# Substitutions in an antibody against FlbD

The target was the bacterial flagellar protein FlbD: MVELTRIDGTRFYLNSDLIEVIEANHDTHITLTNGHRYICSEPPEVIVERIAEFRRKSTGFVVRRAS

The starting antibody Fv, with each chain numbered sequentially, was: VH: EVQLVESGGGLVQPGGSLRLSCAASGFTISKIMMNWVRQAPGKGLEWVGEISRSDGRITTHYAESVKGRFTISRDDSKNSLYLQMNSLKTEDTAVYYCARLGVILDMYKGKIDDGSPWGQGTTVTVSS VL: DIVMTQTPLSLSVTPGQPASISCKSSQSLVKGLGTNYLNWVLQKPGQSPQRLIYEASKRASGVPDRFSGSGSGTDFTLKISRVEAEDVGVYYCMQNYGYPTFGQGTKLEIK

The two are predicted to dock like this:
Amino acid sequence: MVELTRIDGTRFYLNSDLIEVIEANHDTHITLTNGHRYICSEPPEVIVERIAEFRRKSTGFVVRRAS
Amino acid sequence: EVQLVESGGGLVQPGGSLRLSCAASGFTISKIMMNWVRQAPGKGLEWVGEISRSDGRITTHYAESVKGRFTISRDDSKNSLYLQMNSLKTEDTAVYYCARLGVILDMYKGKIDDGSPWGQGTTVTVSS
Amino acid sequence: DIVMTQTPLSLSVTPGQPASISCKSSQSLVKGLGTNYLNWVLQKPGQSPQRLIYEASKRASGVPDRFSGSGSGTDFTLKISRVEAEDVGVYYCMQNYGYPTFGQGTKLEIK
């Protein structure tokens, strides 16, 4: 999962395992493997770092949240 | 290996029409924005237009100098980009390039493609 | 349209000496999380253009570290720390903040 910001400032989540292509041109355009597209404010390198951070948390010890 | 190859340039009289092609290999053009850029003899680079990736609704945008006369299209089955040029003028004389101008991250390759592939160009001469 | 103005338009450099090219935009090229949508492109004689710098300061893959970009907003600079014979060509700044526009180009020659 990766959290991103729409052009209007609202936030949303994408399944990062489904991301196929990220293109930076005017804005950041994300194409998923199912063909759906999204536009966000984050540049590609920020998206990559957020995906990498999520993967590090998901591949370590099982983490349970108090809820 | 990423490659773009333009073709279809030639000599045409003012008011004529010409269709340029750009064959892409090593990446899928339907998933990104593609551009046409031209360079008049002895002059700098001038953006001509862009076409959105193929997802539902395709959008195109054009430089004011060509709007209404030029049309960009794409054939996803051939991985090819086209520029239809109508009502040609002498000031349209240039080398025409197809190009990807954005920075791409291909998640399957796990690598940022920060290059900007351009074709070798095809020459259009508009002269009476 | 966003106007891109380069200076100088022509530059003649002794091999091994530094070079500097300025690019000014008619409006700020910053948006999102502080990203500058400014690129530097080199067209070597008889070749297609190639990207040197993106996001004002990031070198494209394979570009030698003697090339550096700096600046933000409206004022940008490309520097070559030691010019080599293979660096001859025309350098363009290009913005993709909006629909792309290019500077006039700076021709670099070896004297």

All structures and changes in binding described here were computed, and none was measured.

## 1. Heavy Glu50 and Leu105

Threonine in place of heavy Glu50, with valine in place of heavy Leu105, made essentially no difference to predicted binding. Threonine gave up the hydrogen bond and packing with target His26. Valine kept leucine's backbone hydrogen bond to target Ile22 and its hydrophobic contacts with target Ile22 and Val48. New light-chain contacts with target Ser41 and Glu45 may have offset the loss. The starting design remained the template, the basis for the next mutant.

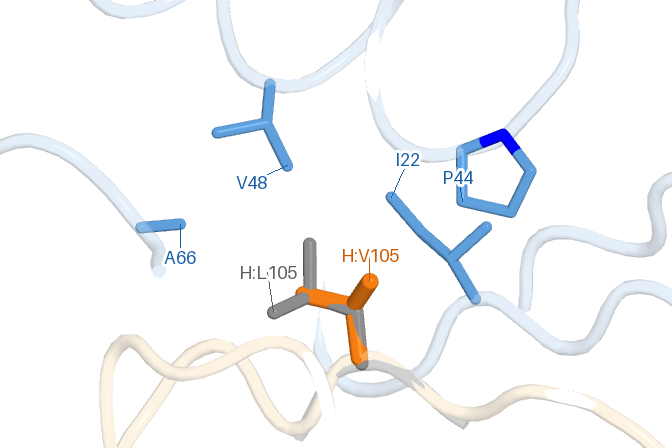
Valine (orange) in place of heavy Leu105 (gray), with target residues including Ile22, Pro44 and Val48 (blue). In every panel, a dashed line is a polar contact in that particular model; a bond that most other predictions lack is treated as absent in the text.

## 2. Light Glu55

With histidine in place of light Glu55, the antibody was predicted to bind about equally well. The substitution removed a negative charge close to target Glu45, but the salt bridge from light Lys58 to that glutamate disappeared too. Relieved repulsion and lost attraction may have cancelled, and the template was kept.

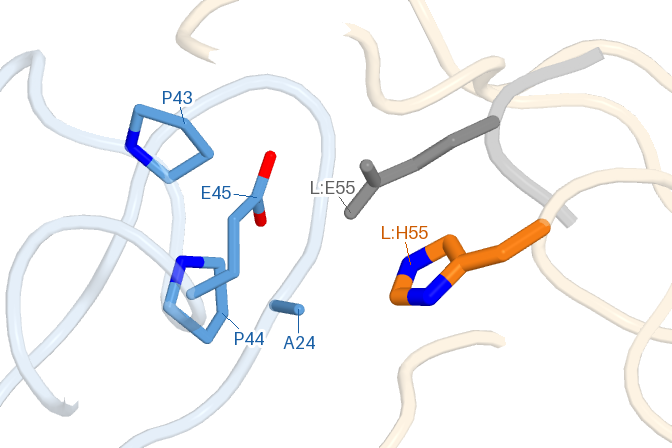
Histidine in place of light Glu55, with target Ala24, Pro43, Pro44 and Glu45.

## 3. Heavy Arg53

Carrying glutamate in place of heavy Arg53, the antibody was modelled as a stronger binder than the template. Arginine had hydrogen-bonded to target Thr31, but held its positive charge near target Arg37. Glutamate formed a salt bridge with that residue and a backbone hydrogen bond to target His29. Nearby, heavy Ser54 engaged target Tyr38 and Ile39, and heavy Asp55 paired with target Arg6. Turning repulsion into attraction plausibly outweighed the contacts lost elsewhere. This mutant became the template.

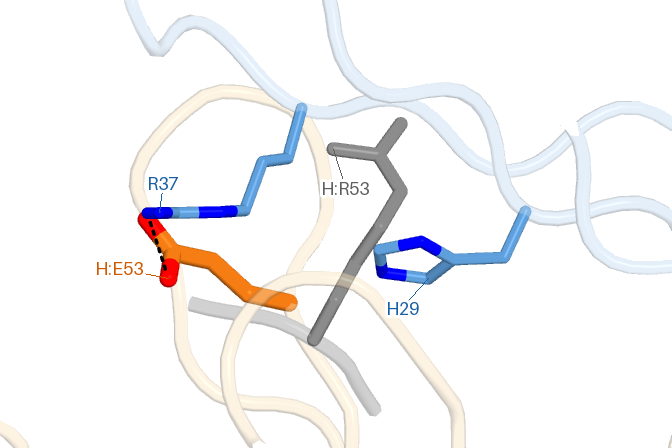
Glutamate in place of heavy Arg53, with target His29 and Arg37 and the old binder laid onto the new pose.

## 4. Heavy Met107 and light Tyr99

Isoleucine in place of heavy Met107, with phenylalanine in place of light Tyr99, was predicted to impair binding. Isoleucine still lay against target Ile19, Glu20 and Ile22 and kept the backbone bond to Glu20, while phenylalanine still met target His26. Heavy Ser54 lost contact with target Tyr38, but the contacts gave no clear explanation. Neither substitution was retained.

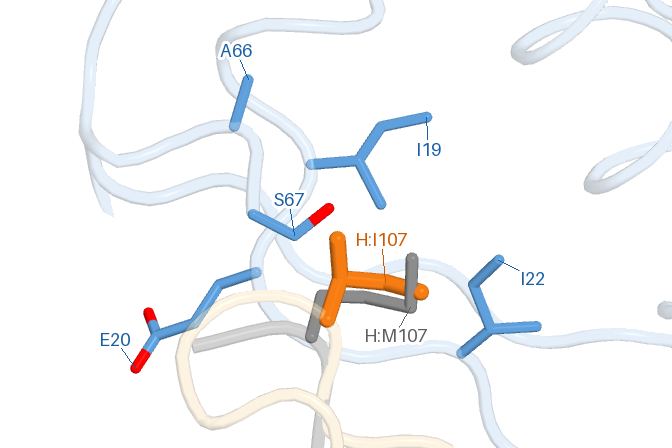
Isoleucine in place of heavy Met107, with target Ile19, Glu20 and Ile22.

## 5. Heavy Lys31

With isoleucine in place of heavy Lys31, the antibody was expected to bind worse. Lysine had formed a salt bridge with target Glu20 and backbone hydrogen bonds to target His29 and Thr31. Isoleucine rested against target Thr31 and Arg37, its backbone now bonding to the latter. This apparently did not repay the lost polar contacts, and the template kept lysine.

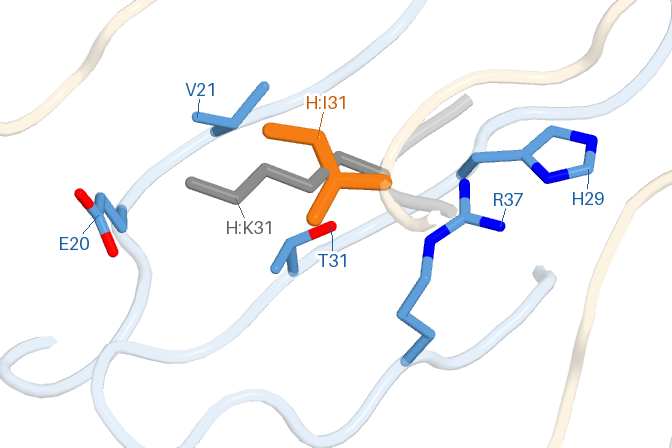
Isoleucine in place of heavy Lys31, with target Glu20, His29, Thr31 and Arg37.

## 6. Light Tyr37

Carrying lysine in place of light Tyr37, the antibody was computed to bind much like the template. Tyrosine had leaned on target Asn25, whereas lysine hydrogen-bonded to that residue's backbone. The exchange of packing for a polar contact seemed roughly even, and tyrosine stayed.

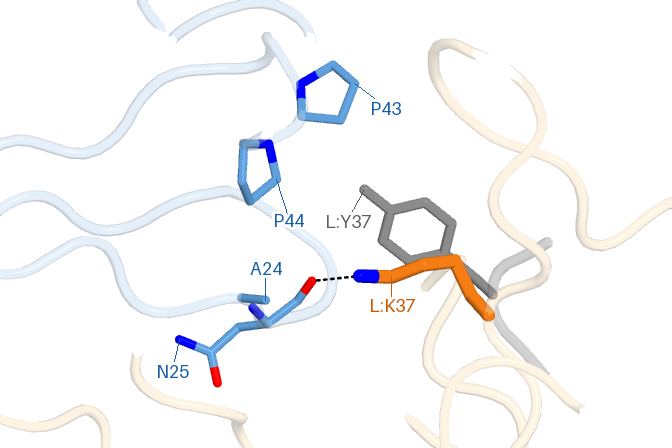
Lysine in place of light Tyr37, with target Ala24, Asn25, Pro43 and Pro44.

## 7. Heavy Ser54

Glycine in place of heavy Ser54 was predicted to improve binding. Serine had contacted target Tyr38 and Ile39 and hydrogen-bonded to the Ile39 backbone, while glycine only grazed the target. Its neighbours in CDR-H2 gained, however: heavy Ser52 met target His29, the heavy Glu53 backbone bonded to target Arg37, and heavy Asp55 took over the bond to target Ile39. Although some packing was lost elsewhere, removing the side chain may have let the loop settle more favorably. This mutant became the template.

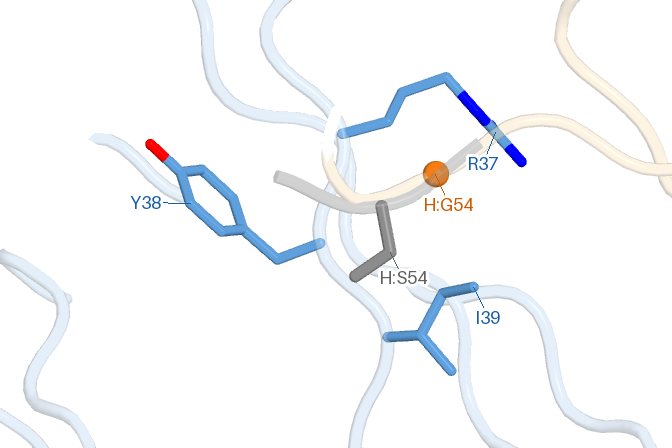
Glycine in place of heavy Ser54, with target Arg37, Tyr38 and Ile39.

## 8. Heavy Leu105 and Tyr108

With phenylalanine in place of heavy Leu105 and lysine in place of heavy Tyr108, the antibody was predicted to bind better. In the template, leucine's packing had been limited to target Pro44. The larger ring also covered target Ile22 and Ala24, preserving the backbone bond to Ile22. Lysine kept tyrosine's hydrogen bond to the target Asp17 backbone and traded contact with target Thr33 for Glu20.

Fuller hydrophobic coverage or a positive charge near acidic residues could each have helped, but their effects were not separated. Both substitutions entered the template.

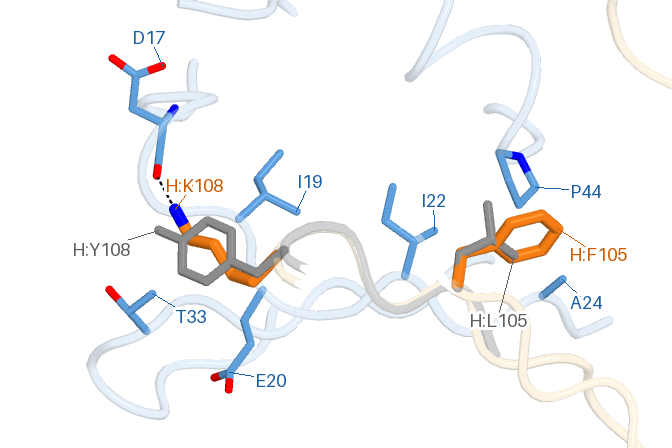
Phenylalanine in place of heavy Leu105 and lysine in place of heavy Tyr108, with target Asp17, Glu20, Ile22, Ala24, Thr33 and Pro44.

## 9. Light Thr35

Carrying serine in place of light Thr35, the antibody was modelled as neither a stronger nor a weaker binder. Threonine had hydrogen-bonded to target Glu45, while serine only brushed target Pro43 and Glu45. That bond apparently contributed little, perhaps because water could replace it. The template was unchanged.

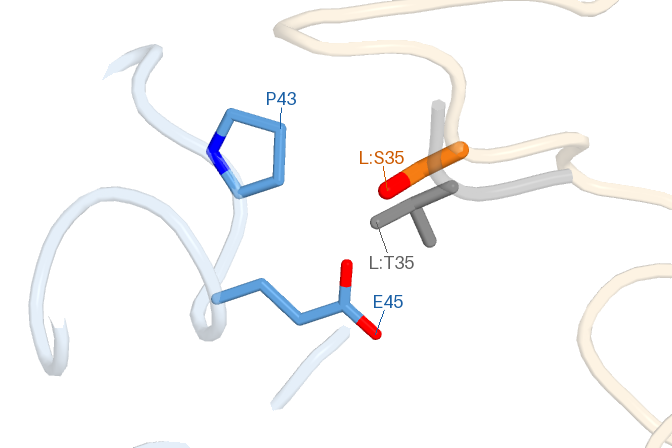
Serine in place of light Thr35, with target Pro43 and Glu45.

## 10. Light Gly98

Serine in place of light Gly98 left predicted binding about as it was. Both residues made only glancing contact with target His26, and the added hydroxyl found no partner on the target. Glycine was kept.

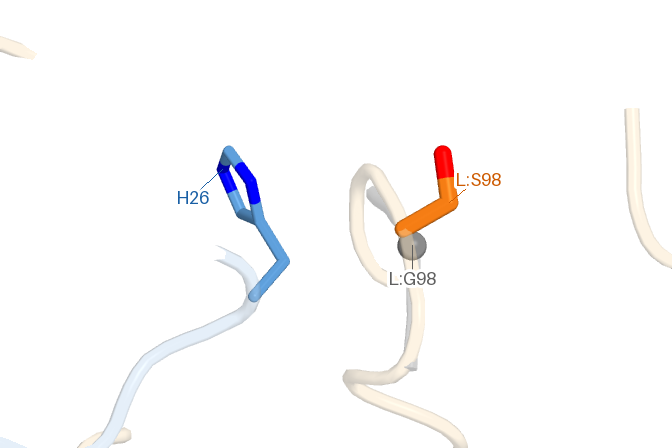
Serine in place of light Gly98, with target His26.

## 11. Light Tyr99

With phenylalanine alone in place of light Tyr99, the antibody was expected to bind equally well. Either ring lay against target His26, so the hydroxyl seemed dispensable. This pointed to isoleucine at heavy position 107 as the likelier liability in mutant 4, although the template had changed since then. Tyrosine was retained.

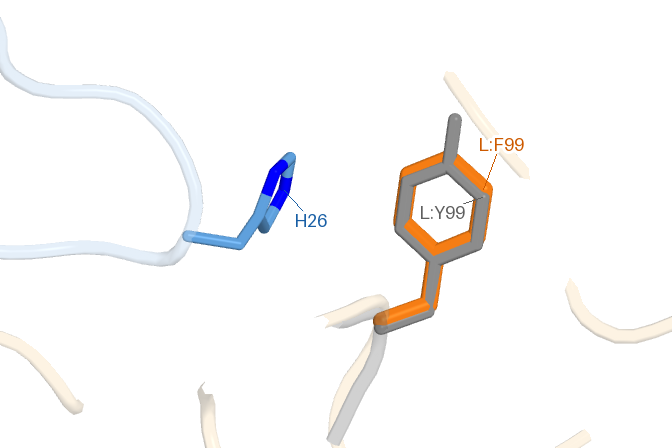
Phenylalanine in place of light Tyr99, with target His26.

## 12. Heavy Lys108

Carrying arginine in place of heavy Lys108, the antibody was computed to bind much as the template did. Arginine preserved the positive charge and the contact with target Glu20 but lost the hydrogen bond to the target Asp17 backbone, suggesting that this bond was not essential. Lysine stayed.

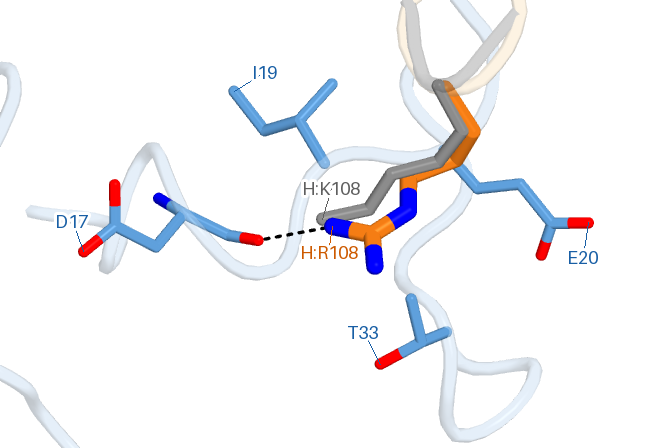
Arginine in place of heavy Lys108, with target Asp17, Ile19, Glu20 and Thr33.

## 13. Heavy Ser52

Threonine in place of heavy Ser52 had no appreciable effect on predicted binding. Both small hydroxyl residues sat against target His29 and hydrogen-bonded to it, and the extra methyl group brought no new contact. The template kept serine.

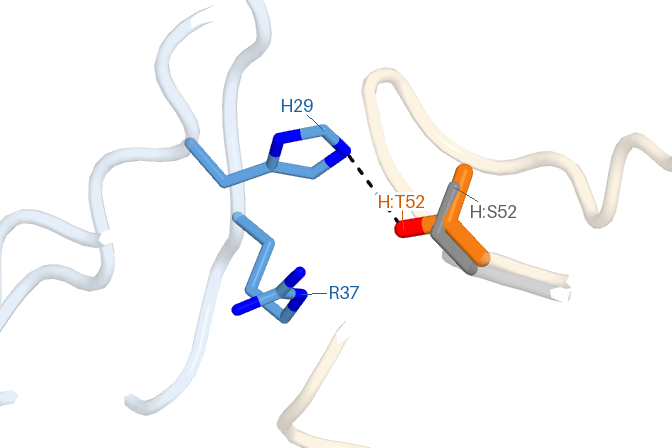
Threonine in place of heavy Ser52, with target His29 and Arg37.

## 14. Heavy Glu50 and Gly54

With histidine in place of heavy Glu50 and phenylalanine in place of heavy Gly54, the antibody was predicted to bind far worse. Histidine lost the hydrogen bond to target His26 and scarcely reached it. Phenylalanine spread over target His29, Arg37, Tyr38 and Ile39, but heavy Ser52 lost its hold on target His29, and heavy Asp55 its backbone bond to target Arg37.

The ring may have displaced the loop, consistent with glycine's earlier advantage over serine. Losing heavy Glu50 had been tolerated in mutant 1, though histidine could have carried its own cost. Both substitutions were dropped.

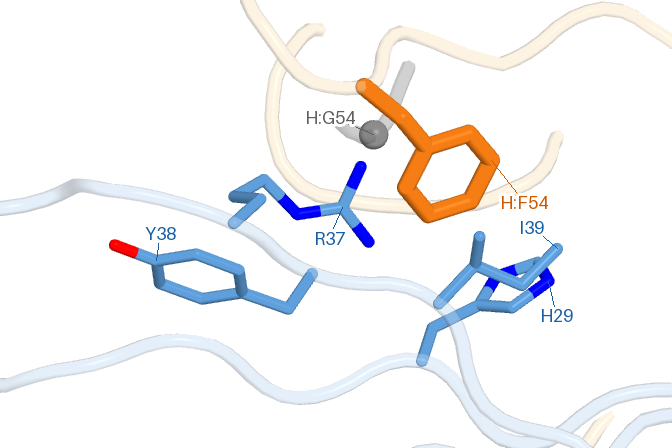
Phenylalanine in place of heavy Gly54, with target His29, Arg37, Tyr38 and Ile39.

## 15. Light Tyr97

Carrying tryptophan in place of light Tyr97, the antibody was expected to be about as strong a binder as the template. Neither ring did more than skim target His26, so the added bulk apparently had little to act on. Tyrosine remained.

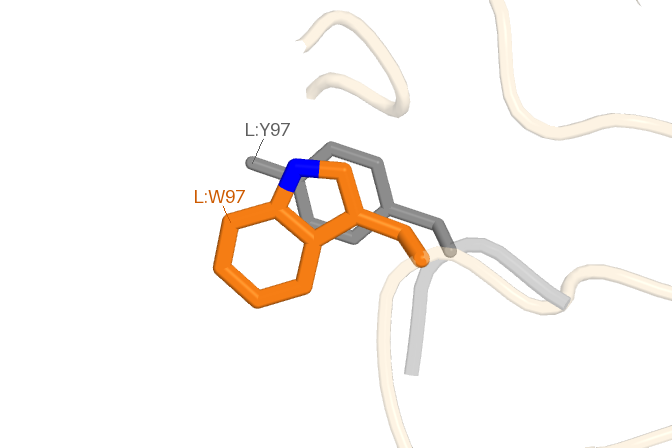
Tryptophan in place of light Tyr97, with no target residue near enough to be drawn.

## 16. Heavy Ser52 and Asp106

Methionine in place of heavy Ser52, with proline in place of heavy Asp106, was predicted to impair binding. Methionine reached target Ile39 but gave up serine's hydrogen bond and packing with target His29, and heavy Asp55 lost its bond to the target Ile39 backbone. Proline, like aspartate, hardly met the target, though nearby heavy Lys108 lost contact with target Glu20. Either the missing hydroxyl or a more constrained CDR-H3 could have been responsible. The template was kept.

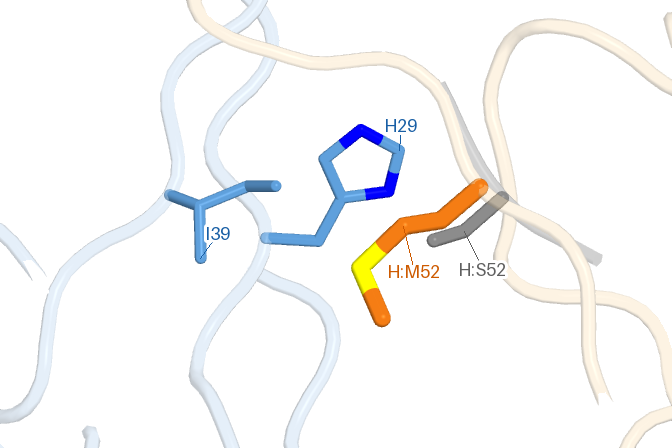
Methionine in place of heavy Ser52, with target His29 and Ile39.

## The resulting antibody

Mutant 8 was the best design overall, carrying glutamate in place of Arg53, glycine in place of Ser54, phenylalanine in place of Leu105 and lysine in place of Tyr108, all in the heavy chain. It was predicted to bind far better than the starting antibody, with moderate confidence in the modelled interface.

Its sequence was: VH: EVQLVESGGGLVQPGGSLRLSCAASGFTISKIMMNWVRQAPGKGLEWVGEISEGDGRITTHYAESVKGRFTISRDDSKNSLYLQMNSLKTEDTAVYYCARLGVIFDMKKGKIDDGSPWGQGTTVTVSS VL: DIVMTQTPLSLSVTPGQPASISCKSSQSLVKGLGTNYLNWVLQKPGQSPQRLIYEASKRASGVPDRFSGSGSGTDFTLKISRVEAEDVGVYYCMQNYGYPTFGQGTKLEIK

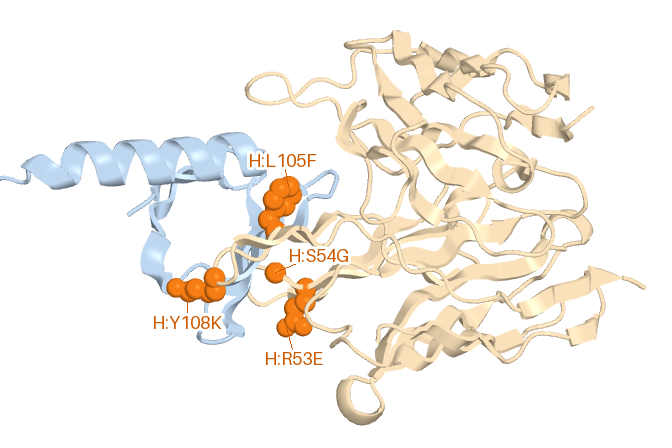
The whole final complex, with the target pale blue, the antibody pale orange and the side chains that differ from the start as orange spheres.

## What FlbD wanted from a binder

The predictions favored an interface carried mainly by the heavy chain. In CDR-H3, heavy Val103, Phe105 and Met107 paired backbone to backbone with target Ala24, Ile22 and Glu20. The preferred side chains were an aromatic ring at heavy 105 together with lysine or arginine at 108, and probably unbranched methionine at 107.

Facing target His29 and the strand from Arg37 to Ile39, the predictions favored a compact, acidic CDR-H2: serine or threonine at heavy 52, glutamate at 53 and glycine at 54, with Asp55 bridging to target Arg6. The salt bridge from heavy Glu53 was absent from the final model, so avoiding a positive charge there may have mattered more than forming that pair. Light-chain contacts around target His26 and Glu45 tolerated substitution without predicted gain, and either tyrosine or phenylalanine served at light 99.

The predictions argued against arginine at heavy 53 and against isoleucine in place of heavy Lys31. Less certainly, since the evidence came from paired substitutions, they also disfavored bulk at heavy 52 or 54, where new packing came with the loss of some of the loop's hydrogen bonds to the target.